# Mutating a nanobody against the carrier domain of nonribosomal peptide synthetase 5

The starting design is a 119-residue nanobody (VHH) directed at the carrier domain of nonribosomal peptide synthetase 5 from Aspergillus fumigatus. All structures and binding outcomes described here come from computation rather than experiment.

Target sequence: ERGLGAVESVRRGLSHVLRLPESQILPASSFRHLGGHSLAAVMLVSVLRRMGFGISVAEVLLLDTVENIAAAVVELS

Starting design: QVQLQESGGGLVQAGGSLRLSCAASGISFSKTVMAWYRQTPGKQRERIAIITPGSIALYVDSVKGRFTISRDDAKNTMYLQMNSLIPEDTAVYYCNLPVVTDTNVTDFWGRGTQVTVSS

Modelled complex:
Amino acid sequence: ERGLGAVESVRRGLSHVLRLPESQILPASSFRHLGGHSLAAVMLVSVLRRMGFGISVAEVLLLDTVENIAAAVVELS
Amino acid sequence: QVQLQESGGGLVQAGGSLRLSCAASGISFSKTVMAWYRQTPGKQRERIAIITPGSIALYVDSVKGRFTISRDDAKNTMYLQMNSLIPEDTAVYYCNLPVVTDTNVTDFWGRGTQVTVSS
Repeated sequence: ERGLGAVESVRRGLSHVLRLPESQILPASSFRHLGGHSLAAVMLVSVLRRMGFGISVAEVLLLDTVENIAAAVVELS
Repeated sequence: QVQLQESGGGLVQAGGSLRLSCAASGISFSKTVMAWYRQTPGKQRERIAIITPGSIALYVDSVKGRFTISRDDAKNTMYLQMNSLIPEDTAVYYCNLPVVTDTNVTDFWGRGTQVTVSS
């Protein structure tokens, strides 16, 4: 298991960065359709790192959905 | 029960090519991200390539242009074509299947296959 709450951490990070309630952010939700853009992706990467997860800006933008992003984050030690 | 099996590793001279395969049983690939990792002794496992369900691929800089990840969802198989190999590519290569649930990601790993590139 890739660290508990990887999906929840991505949802929480998106909630913070995009200023949306977590309840509006589902596993299939698209970063771009939620209002994400390149600056928001940079912010998300930073927030996730503080939560202990690594991912690149390119990965956020190309993977796009909550579930694909969660599948790609790496636990930082 | 999910099982992942890598094949195609071996010994090869610098400049050569290898094609790795990862076959899965017990699960369908069709909605999952898949990745190749490699590990040298004493270092952390490194993700080198990742491919989406829609076949969009990303690579680390050290393999970009030399390695190609691909998938055949009908055969539940992922591939890594490795060209222009250099000694620094020597490592155990692992396939990775991160299965997403509502709240978590569960990683499945293959046993790994050794790739050794001689100078």

Numbering runs sequentially along each chain rather than following an antibody scheme, and every mutation is in the binder.

The nanobody sits against a largely helical surface. Val33 in CDR1 rests on target Asn68 and Ala71, while in CDR2 Ile50 meets target Ala72 and Leu58 meets target Glu59 and Leu62. Framework Arg47 forms a salt bridge with target Glu59 and a hydrogen bond to the backbone of target Ala72. In CDR3, Pro98, Val100 and Val105 gather around target Ala71. Thr103 and Asn104 hydrogen-bond to the target's N-terminal backbone, and Asp107 pairs with target Arg2.

## Round 1: Leu58→Val

The Leu58→Val variant is predicted to bind more strongly than the starting design. Both side chains pack against target Glu59 and Leu62, so the gain involves no new partner. Valine is shorter and less flexible, and may fit this helical surface more economically. The mutation is carried forward.

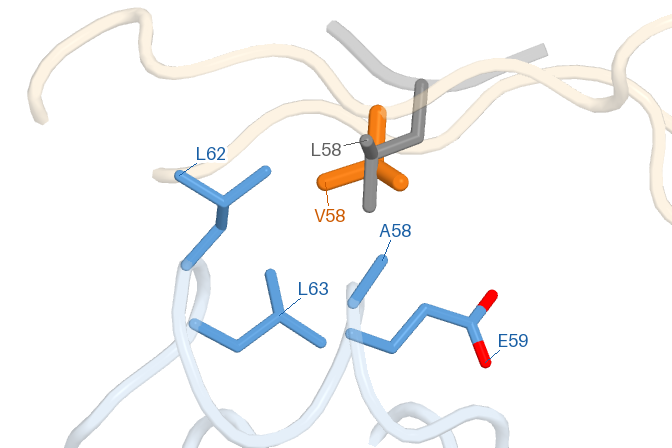
Leu58→Val beside target Glu59, Leu62 and Leu63, with the old side chain gray, the new one orange and target residues blue. The close-ups each come from a single predicted structure, whose polar contacts are dashed; the text follows the consensus of the predictions, so the two can differ.

## Round 2: Asp102→Tyr + Val105→Tyr

Together, Asp102→Tyr and Val105→Tyr are predicted to weaken binding greatly, and the variant cannot be placed reliably on the target. In the best design so far, Asp102 only grazes target Val7, whereas Val105 lies against target Ala6, Ala70 and Ala71. A tyrosine may be too large for that close fit, although either mutation could be responsible.

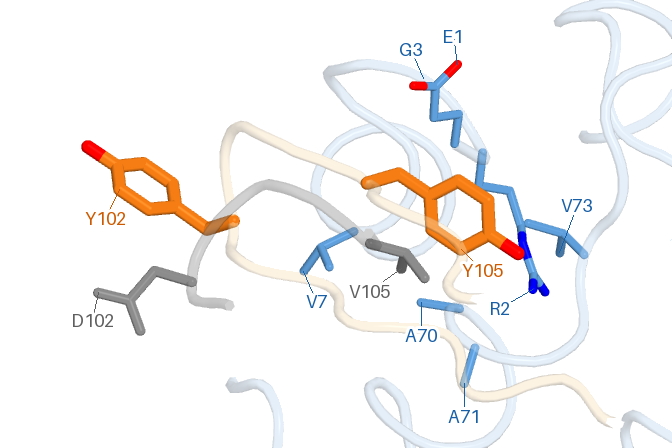
Asp102→Tyr + Val105→Tyr, overlaid on the earlier pose, with target Arg2, Val7, Ala70 and Ala71.

## Round 3: Pro98→Glu

With Pro98→Glu, the nanobody is modelled to associate far less readily than the best design so far. Proline rests on target Ala71, but the glutamate variant has no dependable binding pose. A carboxylate is costly to bury against an alanine methyl group, which offers a plausible explanation.

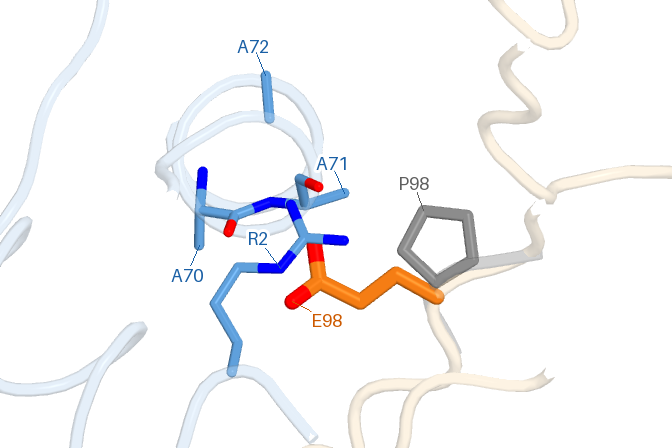
Pro98→Glu, overlaid on the earlier pose, near target Ala70, Ala71 and Ala72.

## Round 4: Pro98→Thr + Thr106→Gly

The Pro98→Thr + Thr106→Gly variant is expected to bind much more weakly than the best design so far, and its placement is uncertain. Threonine brings a hydroxyl to the position facing target Ala71. Thr106 has no lasting target contact, but glycine there could loosen CDR3, and the two effects cannot be separated.

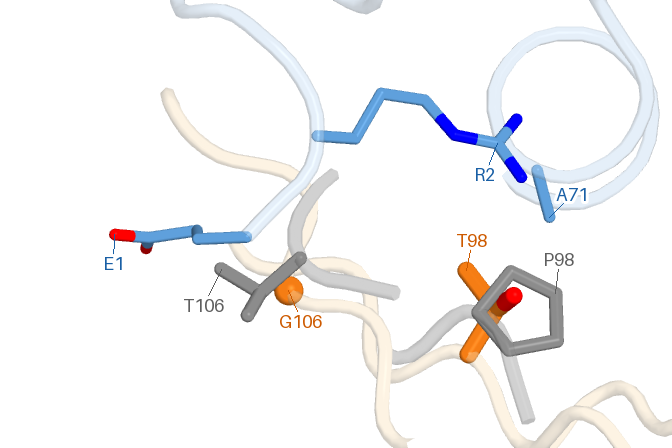
Pro98→Thr + Thr106→Gly with target Glu1, Arg2 and Ala71.

## Round 5: Val100→Phe + Asn104→Tyr

Introducing Val100→Phe and Asn104→Tyr sharply weakens predicted binding, leaving no trustworthy pose. Before the change, Val100 packs against target Glu67 and Ala71, and Asn104 brushes target Gly5 and Val7. One or both aromatic rings may crowd a loop that lies close to the target.

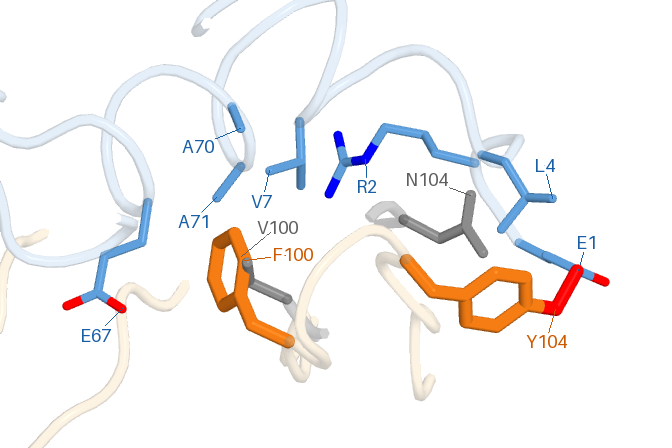
Val100→Phe + Asn104→Tyr with target Leu4, Val7, Glu67 and Ala71.

## Round 6: Asn104→His

The Asn104→His variant is computed to associate about as readily as the best design so far. Histidine settles against target Leu4, replacing asparagine's faint contacts with target Gly5 and Val7. The position appears to tolerate a ring without profiting from it, and Asn104 stays.

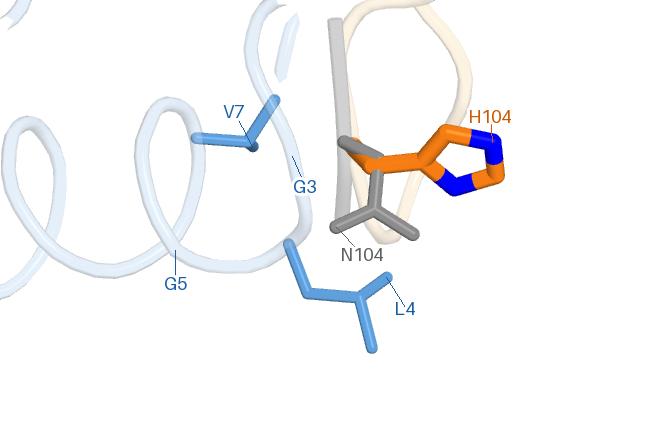
Asn104→His beside target Leu4, Gly5 and Val7.

## Round 7: Val105→Thr

The Val105→Thr variant is expected to bind more weakly than the best design so far. Threonine leaves target Ala6, Ala70 and Ala71 for target Arg2, where it packs and forms a backbone hydrogen bond, while binder Val100 picks up target Ala70. Since valine and threonine are similar in shape, the loss suggests that the alanine patch prefers a methyl to a hydroxyl.

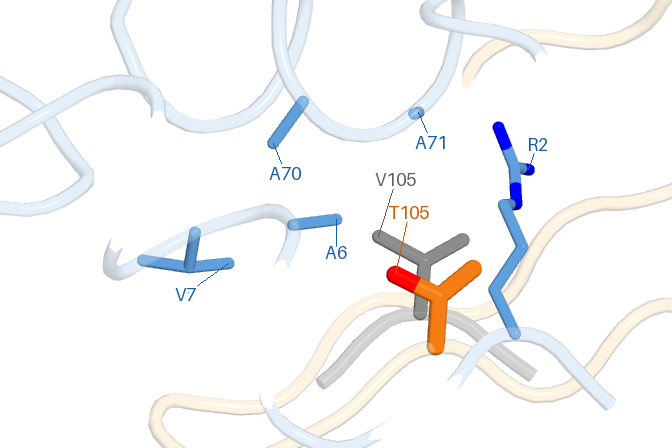
Val105→Thr with target Arg2, Ala6, Ala70 and Ala71.

## Round 8: Val58→Phe + Thr101→Ser

The pair Val58→Phe and Thr101→Ser is predicted to weaken binding substantially. Phenylalanine still meets target Glu59 and Leu62, and serine, like threonine, only skims target Val7, now with target Pro27 as well. These contacts do not explain the drop. A preference for a compact residue at 58 would agree with round 1, but the serine may also contribute.

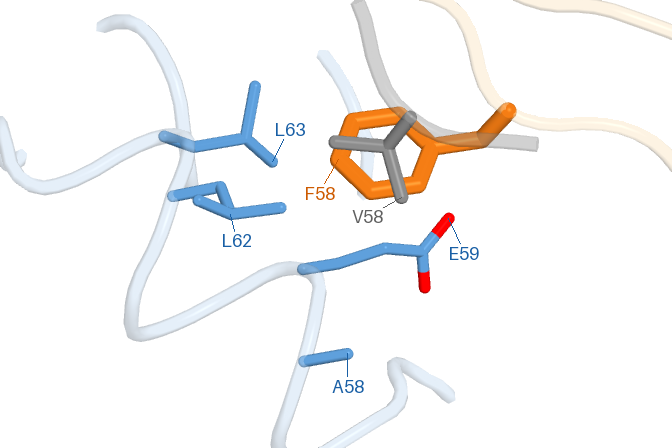
Val58→Phe beside target Glu59, Leu62 and Leu63.

## Round 9: Asp102→Ile

With Asp102→Ile, the modelled association is less favorable than for the best design so far. Either residue makes only glancing contact with target Val7. Isoleucine may therefore add exposed hydrophobic surface with little packing in return.

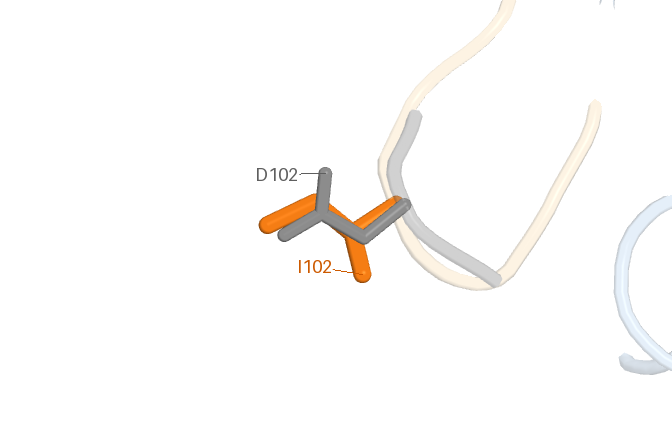
Asp102→Ile, with no target residue close enough to be drawn.

## Round 10: Thr52→Ala + Asn104→Asp

The Thr52→Ala + Asn104→Asp variant is expected to bind more strongly than the best design so far. In CDR2, threonine's packing on target Leu63 gives way to light contact between alanine and target Leu63 and Asn68. In CDR3, aspartate moves onto target Leu4. Histidine reached the same leucine without benefit, so that contact alone is an unlikely explanation. Neither mutation can be credited individually, and both are kept.

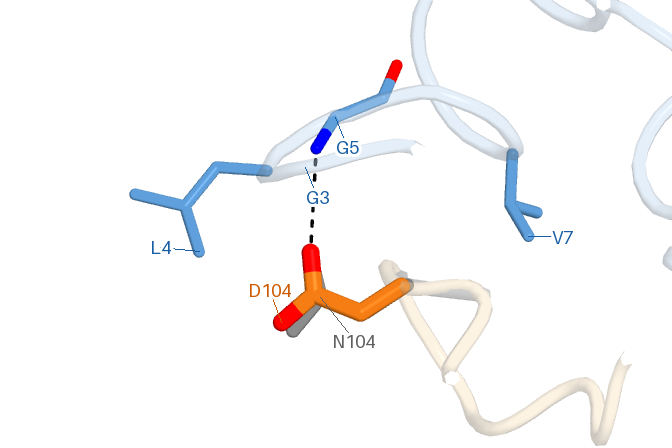
Asn104→Asp beside target Leu4, Gly5 and Val7.

## Round 11: Asp102→Glu

Asp102→Glu leaves predicted binding essentially as it is. The longer side chain keeps its charge and remains at the fringe of target Val7. Together with round 9, this suggests a peripheral position suited to polar residues. The mutation is not retained.

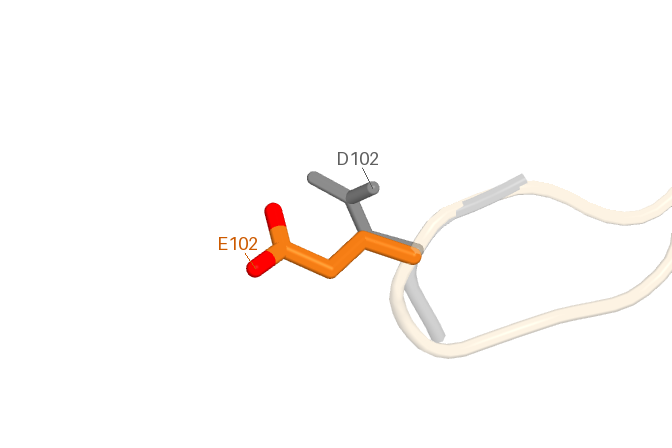
Asp102→Glu, with no target residue near enough to appear.

## Round 12: Asn96→Leu + Thr103→Leu

Carrying Asn96→Leu and Thr103→Leu, the nanobody is computed to associate far less readily than the best design so far. Position 96 gives up a marginal contact with target Arg2. Thr103 forms backbone hydrogen bonds with target Gly5 and Val7 and packs on target Glu8, whereas leucine merely skirts this stretch. Binder Arg47 also stops packing on target Ala72. The loop seems to be displaced, through either mutation or both.

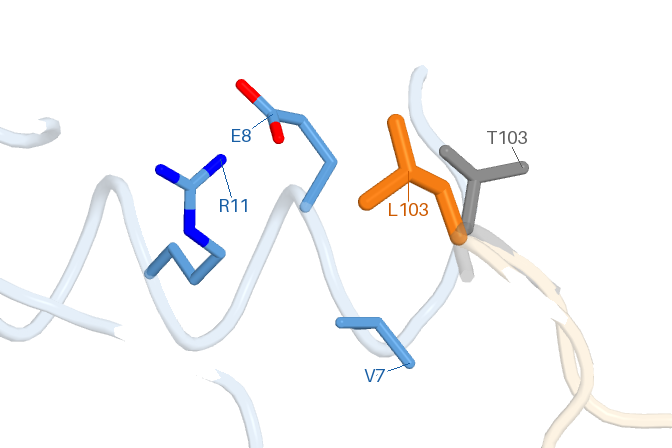
Thr103→Leu near target Val7, Glu8 and Arg11.

## Round 13: Asp102→Ser + Asp107→His

The Asp102→Ser + Asp107→His variant is predicted to bind more strongly than the best design so far. Histidine forfeits aspartate's salt bridge and hydrogen bond with target Arg2 and only brushes target Ala71, while serine lies lightly by target Val7 and Glu8. Binder Thr103 gains a backbone hydrogen bond with target Glu8, and binder Asp104 now packs on target Gly5 and hydrogen-bonds to the backbone of target Ala6. Better seating of the loop may outweigh the lost ion pair. The mutations are carried forward together.

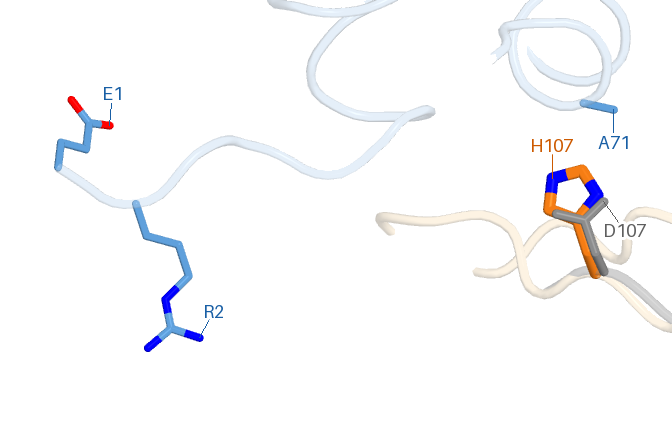
Asp107→His with target Glu1, Arg2 and Ala71.

## Round 14: Val100→Asp + Thr103→Leu

Combining Val100→Asp with Thr103→Leu greatly weakens predicted binding. Aspartate abandons target Glu67 and Ala71 for target Val7, possibly repelled by the glutamate. Position 103 exchanges its backbone bonds with target Val7 and Glu8 for one with target Gly5. Binder Asp104 leaves target Gly5 and Ala6 and pairs with target Arg2, but also nears the like charge of target Glu75, and binder Val105 loses target Ala70. Much of the loop shifts, and either mutation could drive this.

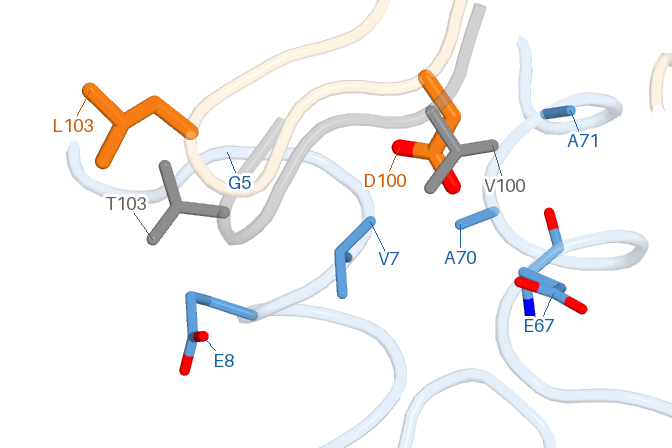
Val100→Asp + Thr103→Leu with target Val7, Glu8, Glu67 and Ala71.

## Round 15: Pro98→Arg + His107→Trp

The Pro98→Arg + His107→Trp variant is modelled to associate much less readily than the best design so far. Arginine keeps the contact with target Ala71 and hydrogen-bonds to the backbone of target Ala71 and Ala72, while tryptophan reaches target Arg2 and Val74. However, binder Thr103 loses its bond to target Glu8, and binder Asp104 and Val105 slide toward target Gly3 and Leu4. The new contacts may not repay the cost of accommodating a charge and two large side chains.

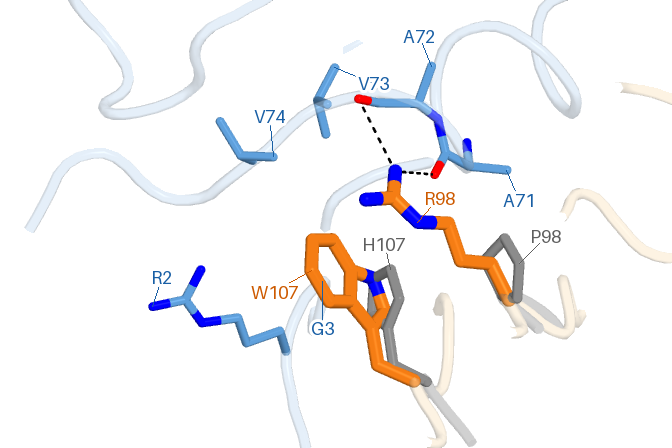
Pro98→Arg + His107→Trp with target Arg2, Ala71, Ala72 and Val74.

## Round 16: Ile56→Val

The Ile56→Val variant is expected to bind on par with the best design so far. Both residues rest on target Leu62, so isoleucine's extra carbon appears to matter little. Ile56 remains.

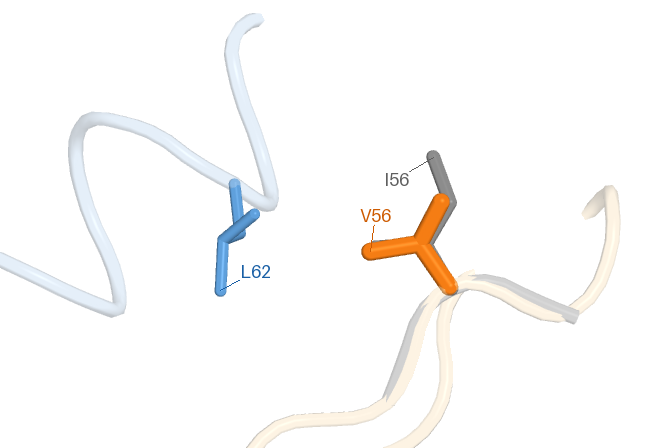
Ile56→Val beside target Leu62.

## Round 17: Pro98→Glu + Ser102→Thr

Pro98→Glu with Ser102→Thr weakens predicted binding severely, and no credible pose emerges. Ser102 lies only at the edge of target Val7 and Glu8. Glutamate opposite target Ala71 is the likelier cause, because it had a similar effect alone in round 3.

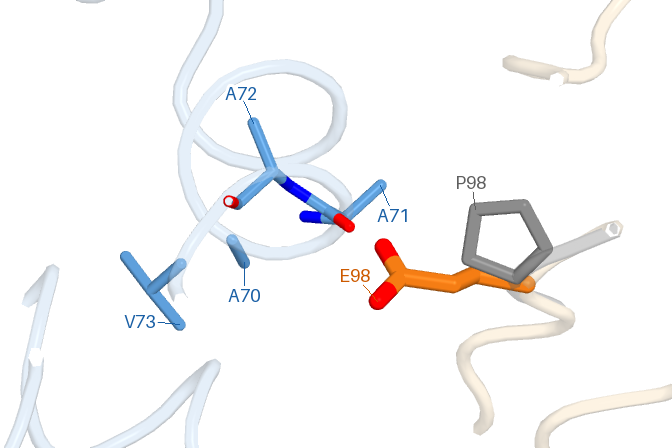
Pro98→Glu, overlaid on the earlier pose, with target Ala70, Ala71, Ala72 and Val73.

## Round 18: Met34→Leu

With Met34→Leu, the nanobody is computed to associate about as readily as the best design so far. Neither side chain maintains contact with the target, which fits a neutral hydrophobic exchange at this CDR1 position. Met34 stays.

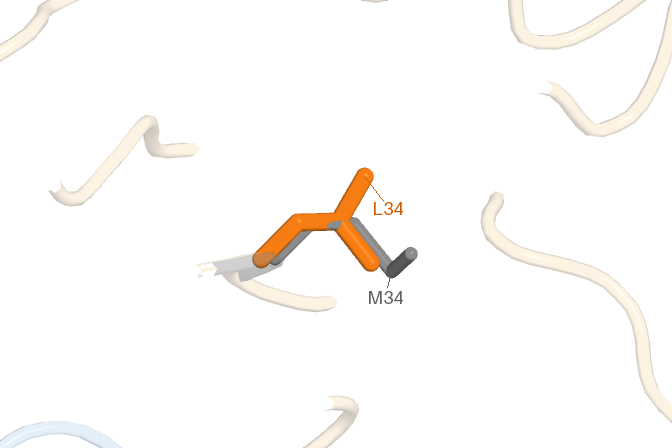
Met34→Leu, with no target residue within drawing range.

## Round 19: Pro98→Ile

The Pro98→Ile variant is expected to bind more strongly than the best design so far. Isoleucine preserves the packing on target Ala71, and binder Val58 gains target Leu63, although binder Thr103 loses its backbone bonds with target Val7 and Glu8 and its packing on the latter. Set against the glutamate, threonine and arginine variants, this suggests that position 98 needs nonpolar character rather than proline's ring. The mutation is kept.

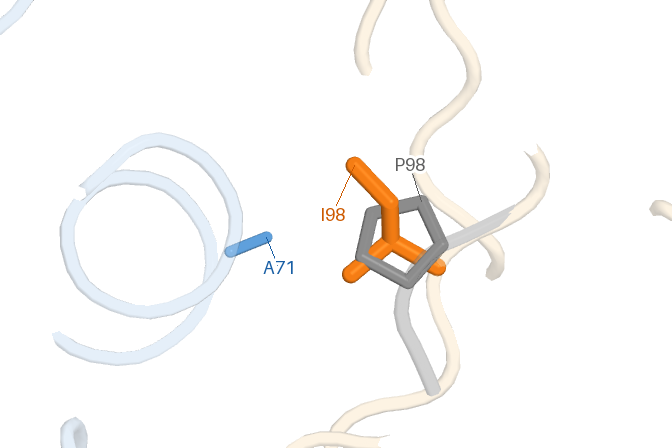
Pro98→Ile beside target Ala71.

## The final design

The best design overall carries Thr52→Ala + Leu58→Val + Pro98→Ile + Asp102→Ser + Asn104→Asp + Asp107→His. It is predicted to bind far better than the starting design, and its interface is modelled with confidence.

Final design: QVQLQESGGGLVQAGGSLRLSCAASGISFSKTVMAWYRQTPGKQRERIAIIAPGSIAVYVDSVKGRFTISRDDAKNTMYLQMNSLIPEDTAVYYCNLIVVTSTDVTHFWGRGTQVTVSS

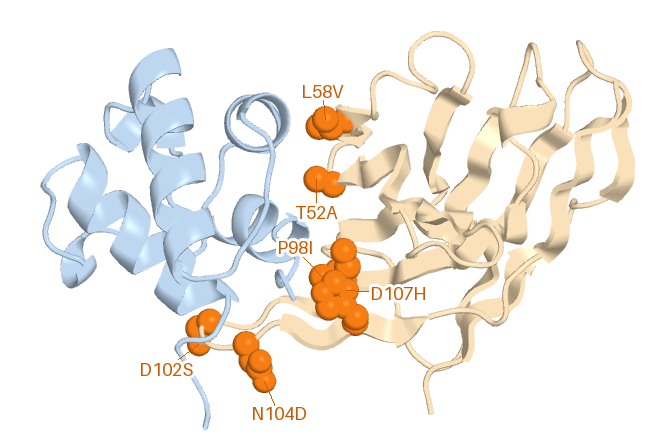
The whole final complex, with the target pale blue, the binder pale orange and side chains that differ from the start shown as orange spheres.

## What the target wants from a binder

The predictions favor aliphatic side chains over the target's alanine-rich helical face. Binder Val33, Ile98 and Val100 surround target Ala71, Val105 covers target Ala6 and Ala70, and Ile50 meets target Ala72. Beside this patch, target Leu62 and Leu63 suit compact hydrophobic residues, with valine preferred to leucine at binder position 58 and either isoleucine or valine at 56. Binder Arg47 supplies a salt bridge to target Glu59, although neither it, Val33 nor Ile50 was varied.

At the rim, the models favor a polar residue at binder position 102 and tolerate several at 104. The salt bridge to target Arg2 and the backbone bonds of binder Thr103 both appear dispensable, though both variants with leucine at 103 fare poorly alongside their other mutations.

The clearest things to avoid are glutamate at binder position 98, threonine at 105 and isoleucine at 102. Aromatic residues at 58, 100 or 105, aspartate at 100 and arginine at 98 also accompany large predicted losses, but the evidence against them comes only from paired mutations.